# Designing a minibinder for a PhnB-like protein

The target is a PhnB-like domain-containing protein from Pseudomonadota.

Target sequence: MQTAPHVNFKGNCREAFNFYAETFGGRIVFAMTYGEAPGSENAPAEVRRQIIHARVDFGGQYLLGCDAPADRYQAPQGFAVMAALEKPADAERVFKALAESGTISMPFQETFWAHGFGMCTDRFGTPWMVNCAKPPEALEAVRGRSSASAGRA

Starting binder: GVNVKPFTPEEVEKMQKMNKKEAVKELKKYIEENPDMAEAKKKAKTPKGYIAFTSALKFLLLQF

Co-folded model of the target and the binder:
């Protein structure tokens, strides 16, 4: 079983997915326009260039997306895509890239669980959380339990 | 809505290896061989029919 977020865009899915592939070091593994899809070849020229389906791969984890019809588009809300990165510098770089020309709801900052954590909506409308967790030893209260030992950094 | 036949696990595995040109050919074959999709394509000349048909296409495309 696998799960993946599917995000609707307002005509900019291709630009968004190119940006995500570049930002996270991923690869677009499928992209089809309405003009390429069987049975939708007669759509208006602008619609024909828009994405009916795309998939970007981040080493076995995916985002899916499409351009919704203009009269049916609703900005994504009520969720966020969480990106967990191991190195604080990478997490900060990714957060700044995602937040560029977007809206920051929580500035990227240290918390009790993270070297850096932030929340934003990017310029394409996708809501994000970026997390760089502290190593298990920094959360030592949970490592001393009588069950199995927690991992060590 | 348009009823679509689910793909078998074997079909899904094959589709995940397809490039875009192969995917277009497979989708054309599916539409021709699936009566509900063929009917939906005929009705796609109206705005309501177009939305129903493209929604069914989007559902099928999730395999790619």
């Amino acid at each position: 079983m696998q799960t993946a977020p599917h995000v609707n865009f307002k005509g900019n899915c291709r630009e968004a997915f190119n940006f995500y592939a570049e930002t996270f070091g991923g690869r677009i593994v499928f992209a089809m326009t309405y003009g390429e899809a069987p049975g939708s070849e007669n759509a208006p020229a602008e619609v024909r260039r828009q994405i009916i389906h795309a998939r970007v791969d981040f080493g076995g984890q995916y985002l899916l997306g499409c351009d919704a019809p203009a009269d049916r588009y609703q900005a994504p809300q009520g969720f966020a895509v969480m990106a967990a990165l191991e190195k604080p510098a990478d997490a900060e770089r990714v957060f700044k890239a995602l937040a560029e020309s977007g809206t920051i709801s929580m500035p990227f900052q240290e918390t009790f669980w993270a070297h850096g954590f932030g929340m934003c909506t990017d310029r394409f409308g996708t809501p994000w959380m970026v997390n760089c967790a502290k190593p298990p030893e920094a959360l030592e209260a949970v490592r001393g339990r009588s069950s199995a030992s927690a991992g060590r950094a | 809505g348009v009823n679509v036949k689910p793909f078998t696990p074997e079909e899904v595995e094959k589709m995940q290896k397809m490039n875009k040109k192969e995917a277009v050919k497979e989708l054309k074959k599916y539409i021709e061989e699936n009566p509900d999709m063929a009917e939906a394509k005929k009705k796609a000349k109206t705005p309501k029919g177009y939305i129903a048909f493209t929604s069914a296409l989007k559902f099928l495309l999730l395999q790619f």

All structures and binding changes here are computed predictions, not experimental observations.

## The binder's second and fourth helices

May I ask whether changing binder asparagine 19 to serine and alanine 52 to lysine reduces the hold on the target? No, the predicted hold is about the same. Neither position, in a loop and helix 4 respectively, touches the target steadily before or after. The parent sequence stays.

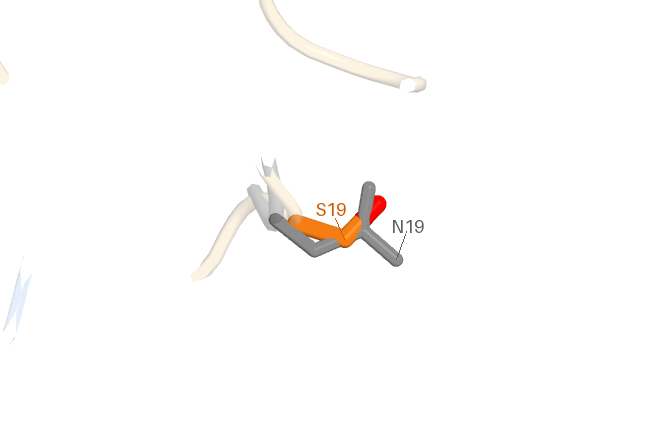
Asparagine 19 to serine, with no target residue near enough to draw; close-ups show old side chains gray, new ones orange and target residues blue. Only one of the repeated predictions is pictured each time, with dashes for its possible hydrogen bonds; the discussion ignores those that don't recur across predictions.

With lysine 58 to glutamate and leucine 61 to arginine in helix 4, is binding tightened or loosened? Greatly loosened, by prediction, with no reliable placement on the target. In the parent sequence, which is retained, Lys58 hydrogen-bonds to target Tyr34, and Leu61 nestles among target Phe30, Met32, Ile52 and His53. That largely nonpolar patch probably tolerates arginine poorly, though either change could be responsible.

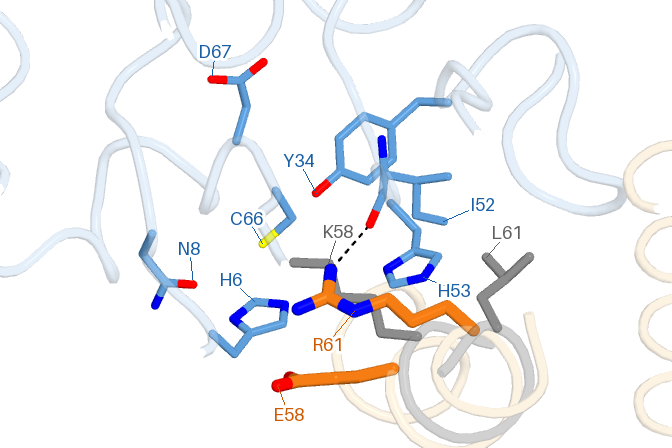
Lysine 58 to glutamate and leucine 61 to arginine, near target Tyr34, Ile52, His53 and Cys66.

After lysine 20 to histidine and leucine 27 to asparagine in helix 2, does the binder bind more or less avidly? Far less avidly, the model predicts, and it finds no dependable pose. Lys20 normally pairs with target Glu36 and hydrogen-bonds to the backbone of target Ala31, while Leu27 covers target Met32 and Pro38. Histidine is shorter and mostly uncharged, and asparagine is polar, so both roles plausibly suffer. Neither change is kept.

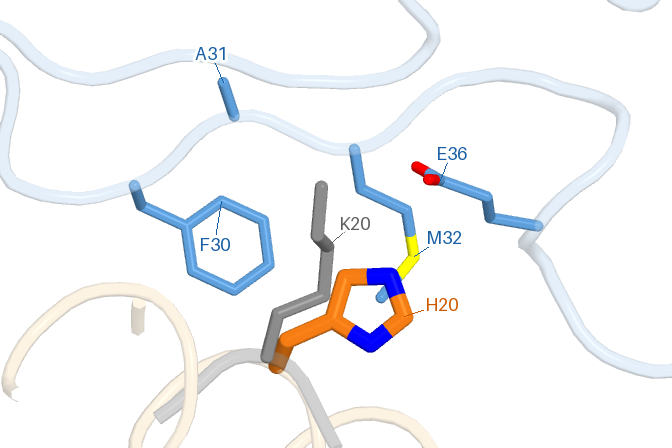
Lysine 20 to histidine, near target Phe30, Ala31, Met32 and Glu36.

Is it true that a design with phenylalanine 53 to serine and leucine 61 to glutamate binds about as well as the parent sequence? No, it is predicted to bind far worse, its position uncertain, and it is dropped. Serine likely cannot replace the ring lying against target Pro38 and Gly39, and glutamate brings charge to Leu61's greasy site.

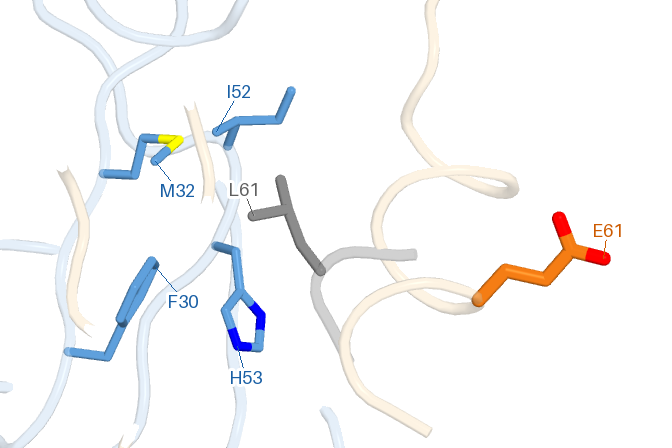
Leucine 61 to glutamate, overlaid on the parent's pose beside target Phe30, Met32, Ile52 and His53.

## Around the target's Met32 and Pro38

Do lysine 28 to arginine and phenylalanine 53 to tyrosine help, hurt or do neither? They help in the model, giving a new parent sequence. Arg28 still touches target Pro38 and adds a salt bridge to target Glu41. Tyr53 keeps the ring's packing and gains a hydrogen bond to the backbone of target Pro38, suggesting that a hydroxyl suits this loop. Either change may contribute.

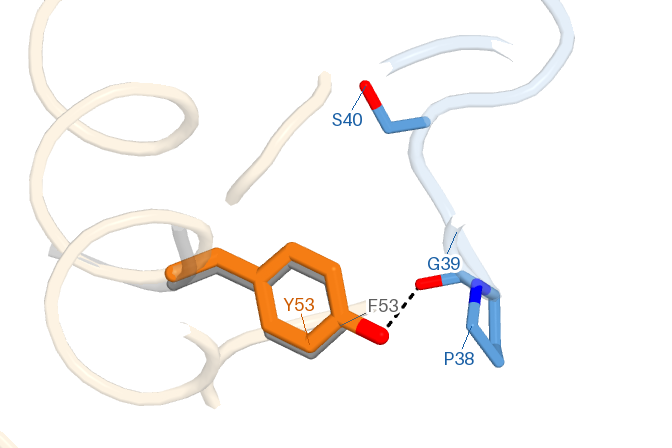
Phenylalanine 53 to tyrosine, beside target Pro38, Gly39 and Ser40.

Would changing alanine 23 to leucine and lysine 41 to leucine weaken the hold? No, the predicted hold is firmer, and both changes carry forward. From helix 2, Leu23 reaches target Met32 as well as Phe30, while Leu41 in helix 3 touches target Gly39 as lysine does. Extra nonpolar coverage may outweigh a few contacts lost elsewhere.

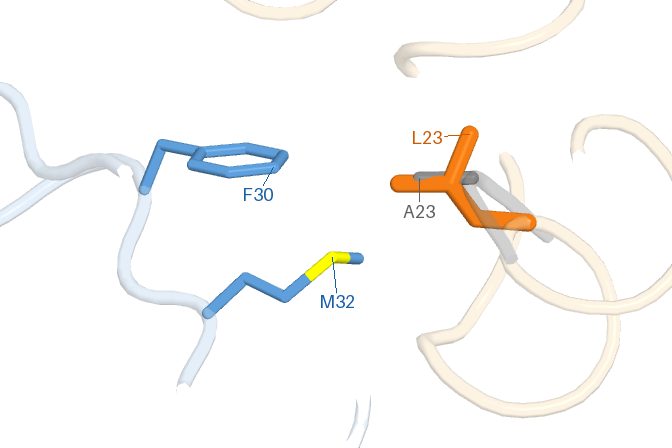
Alanine 23 to leucine, beside target Phe30 and Met32.

Do tyrosine 53 to arginine and leucine 57 to valine tighten or loosen binding? They loosen it sharply in the prediction and are discarded. Arg53 hydrogen-bonds to the backbone of target Gly39 but leaves target Pro38, and the shorter Val57 trades target Ile52 for Pro38. A new hydrogen bond apparently cannot make up for the lost packing.

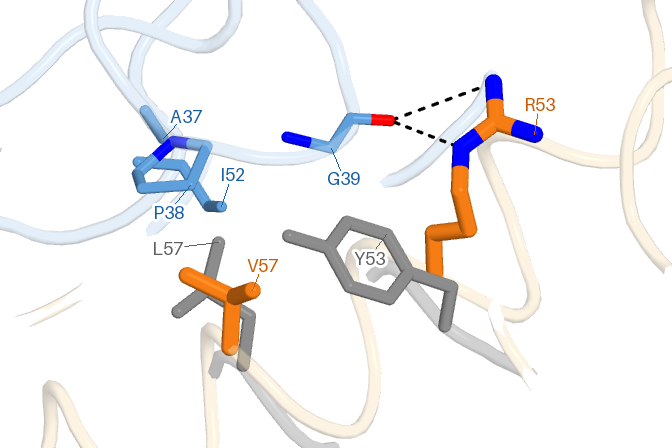
Tyrosine 53 to arginine and leucine 57 to valine, near target Pro38, Gly39 and Ile52.

## The binder's tail and the flanks of the interface

Is binding more or less avid after serine 55 to glutamate and phenylalanine 64 to leucine? Less avid, as modelled, so the parent sequence stands. Position 55 makes no steady contact either way. The terminal Phe64 rests against target Phe30 and makes a backbone hydrogen bond with target Arg55, whereas leucine only grazes Arg55. The missing ring is the likelier cause.

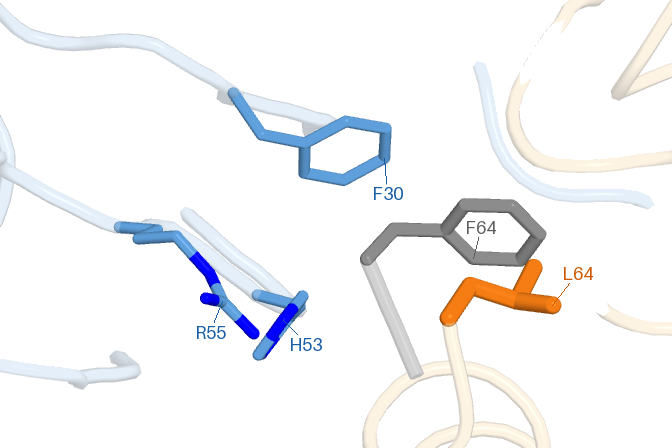
Phenylalanine 64 to leucine, near target Phe30, His53 and Arg55.

Does a design with arginine 28 to phenylalanine and tyrosine 50 to tryptophan roughly match the parent sequence? Yes, predicted binding is about equal, and the parent stays. Phe28 still meets target Pro38 but has no salt bridge. In helix 4, Trp50 spreads over target Tyr34, Gly39, Asn42 and Ala43, where tyrosine touches target Ser40. Gains and losses may cancel.

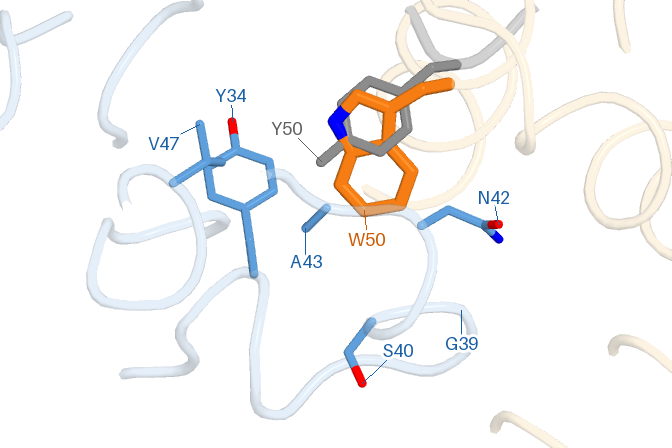
Tyrosine 50 to tryptophan, among target Tyr34, Gly39, Ser40, Asn42 and Ala43.

How do threonine 8 to serine and arginine 28 to glutamate rate? They help, by prediction, and join the parent sequence. Loop position 8 makes no steady contact, and Glu28 keeps target Pro38 while giving up the bridge to target Glu41, which thus seems dispensable. Binder Ala44 and Tyr50 now meet target Asn42, and Tyr50 also meets target Tyr34. That shift may matter, but the changed residues' own contacts don't explain the gain.

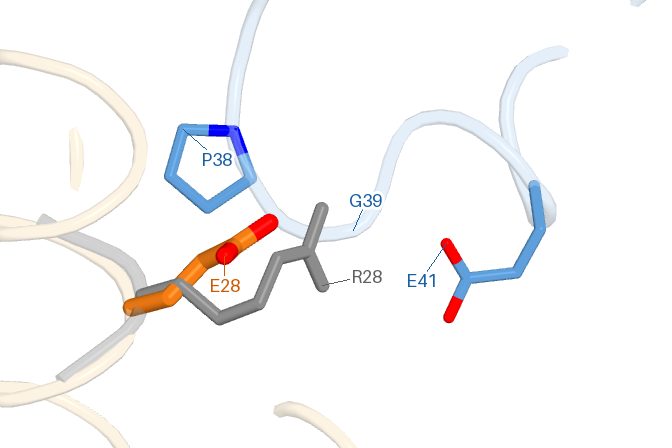
Arginine 28 to glutamate, near target Pro38, Gly39 and Glu41.

Might proline 47 to alanine and serine 55 to glutamate, both in helix 4, reduce the hold? No, the computed hold is essentially unaffected, and neither is adopted. Position 47 has no steady contact, and Glu55 only brushes target Arg72, perhaps too lightly for their opposite charges to count.

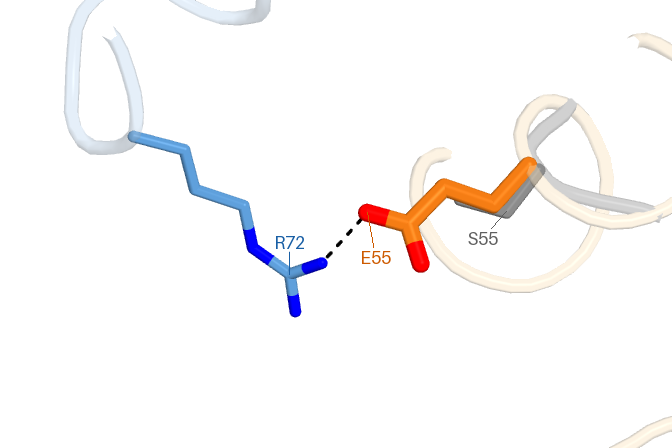
Serine 55 to glutamate, near target Arg72.

With tyrosine 53 to phenylalanine and phenylalanine 64 to leucine, is binding tighter or looser? Looser, the model indicates, so the parent sequence remains. Phe53 preserves the packing but cannot hydrogen-bond to target Pro38. Leu64 again loses target Phe30 and the bond to target Arg55, and binder Leu61 loses its backbone bond to target His53. The tail may help secure its neighbours.

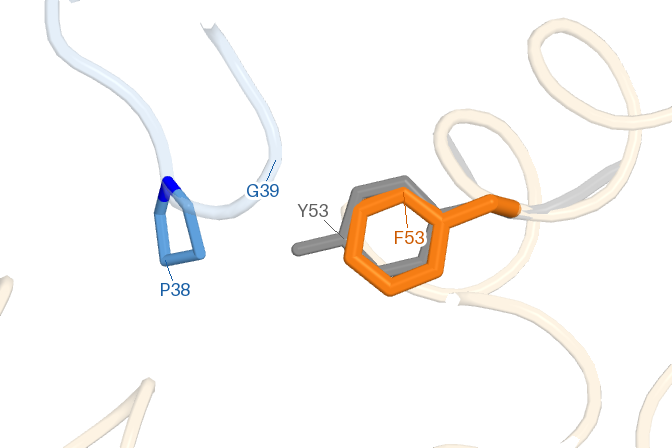
Tyrosine 53 to phenylalanine, beside target Pro38 and Gly39.

After tyrosine 53 to glycine and phenylalanine 64 to leucine, is the target bound more or less avidly? Much less avidly, by prediction, and the design is set aside. Gly53 makes no steady contact. Only position 53 differs from the previous design, so the steeper drop points to the ring, which covers target Pro38 and Gly39. Glycine may also destabilize the helix.

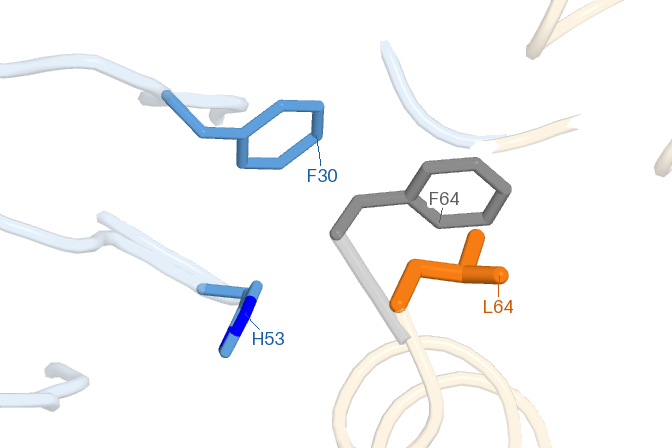
Phenylalanine 64 to leucine, near target Phe30 and His53.

## Near the target's Asn42 and Arg72

Is it fair to say that alanine 44 to glutamate and lysine 45 to aspartate leave binding about equal? No, predicted binding is worse, and both are rejected. Ala44, in helix 3, sits against target Asn42, while Glu44 lands near the like-charged target Glu41, suggesting repulsion. Position 45 just skims target Asn42 either way, and binder Tyr50 loses much of its packing.

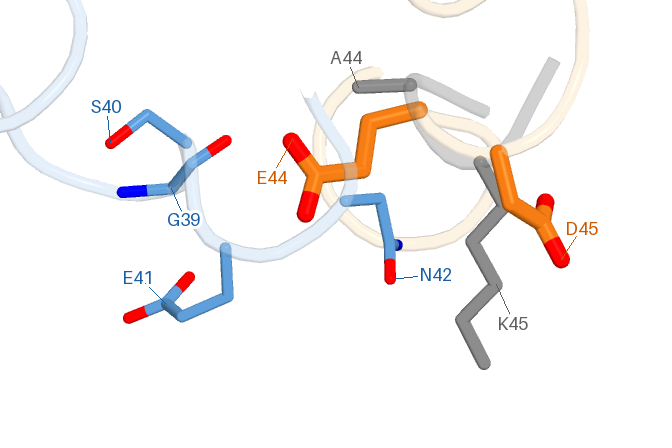
Alanine 44 to glutamate and lysine 45 to aspartate, near target Glu41 and Asn42.

Are isoleucine 31 to valine and alanine 44 to methionine helpful, harmful or neutral? Harmful, as computed, so the parent sequence is kept. The shorter Val31 in helix 2 hardly reaches target Pro38, which isoleucine contacts. Met44 adds target Gly39, but binder Tyr53 loses that residue and Tyr50 loses target Asn42. Crowding at 44, a gap at 31 or both could be responsible.

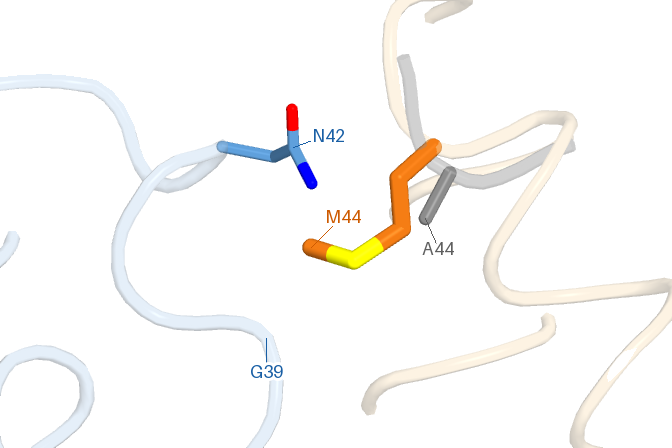
Alanine 44 to methionine, beside target Gly39 and Asn42.

Does the hold slacken with serine 55 to glutamate and phenylalanine 59 to arginine? No, it is predicted to become firmer, and both changes are kept. Glu55 lightly touches target Pro69 and Arg72, and position 59, also in helix 4, has no steady contact before or after. Since Glu55 brings no gain when paired with Ala47, Arg59 may matter, but the contacts don't show how.

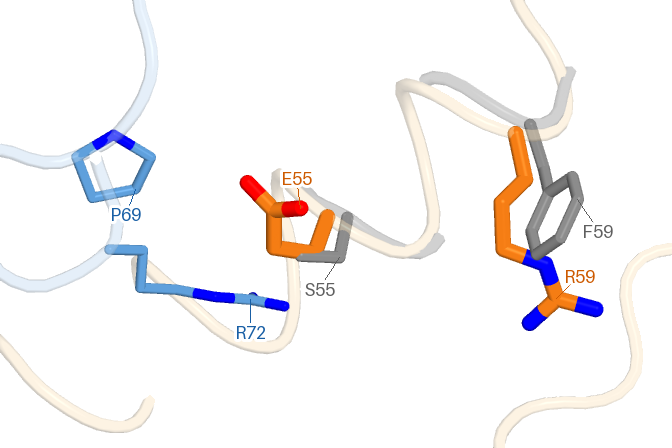
Serine 55 to glutamate and phenylalanine 59 to arginine, near target Pro69 and Arg72.

## What the target wants

That last design is the best overall, with a confidently modelled interface and far better predicted binding than the start. It carries Ser8, Leu23, Glu28, Leu41, Tyr53, Glu55 and Arg59.

Final binder: GVNVKPFSPEEVEKMQKMNKKELVKELEKYIEENPDMAEALKKAKTPKGYIAYTEALKRLLLQF

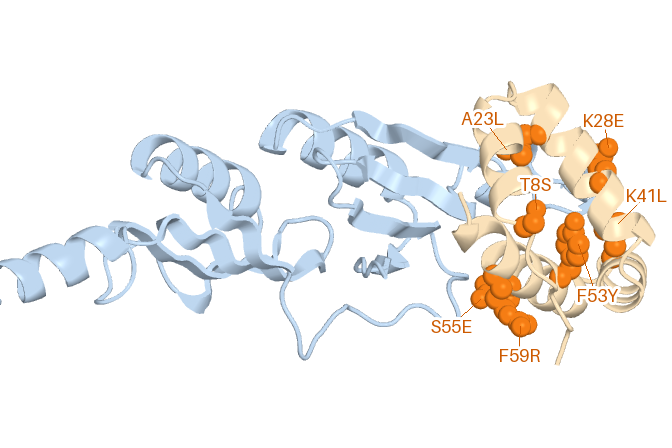
The final complex, with the target pale blue, the binder pale orange and side chains that differ from the start as orange spheres.

The predictions favor nonpolar coverage of two target patches, although paired changes leave most individual contributions uncertain. Around target Pro38, they favor binder Leu27, Ile31 and an aromatic ring at 53, probably best as tyrosine with its hydrogen bond to the target backbone. Over target Phe30, Met32 and Ile52, they favor leucines at 23, 57 and 61 and phenylalanine at 64.

Long, positive side chains appear to suit the polar contacts: binder Lys20 for target Glu36 and Ala31, and Lys58 for target Tyr34. Near target Asn42, the models favor a small residue at 44 and accept either tyrosine or tryptophan at 50. Position 28 tolerates varied chemistry.

Designs are predicted to suffer when they put charge at 61, remove the ring at 53 or 64, shorten the nonpolar side chains around target Pro38, or place an acid at 44 beside target Glu41.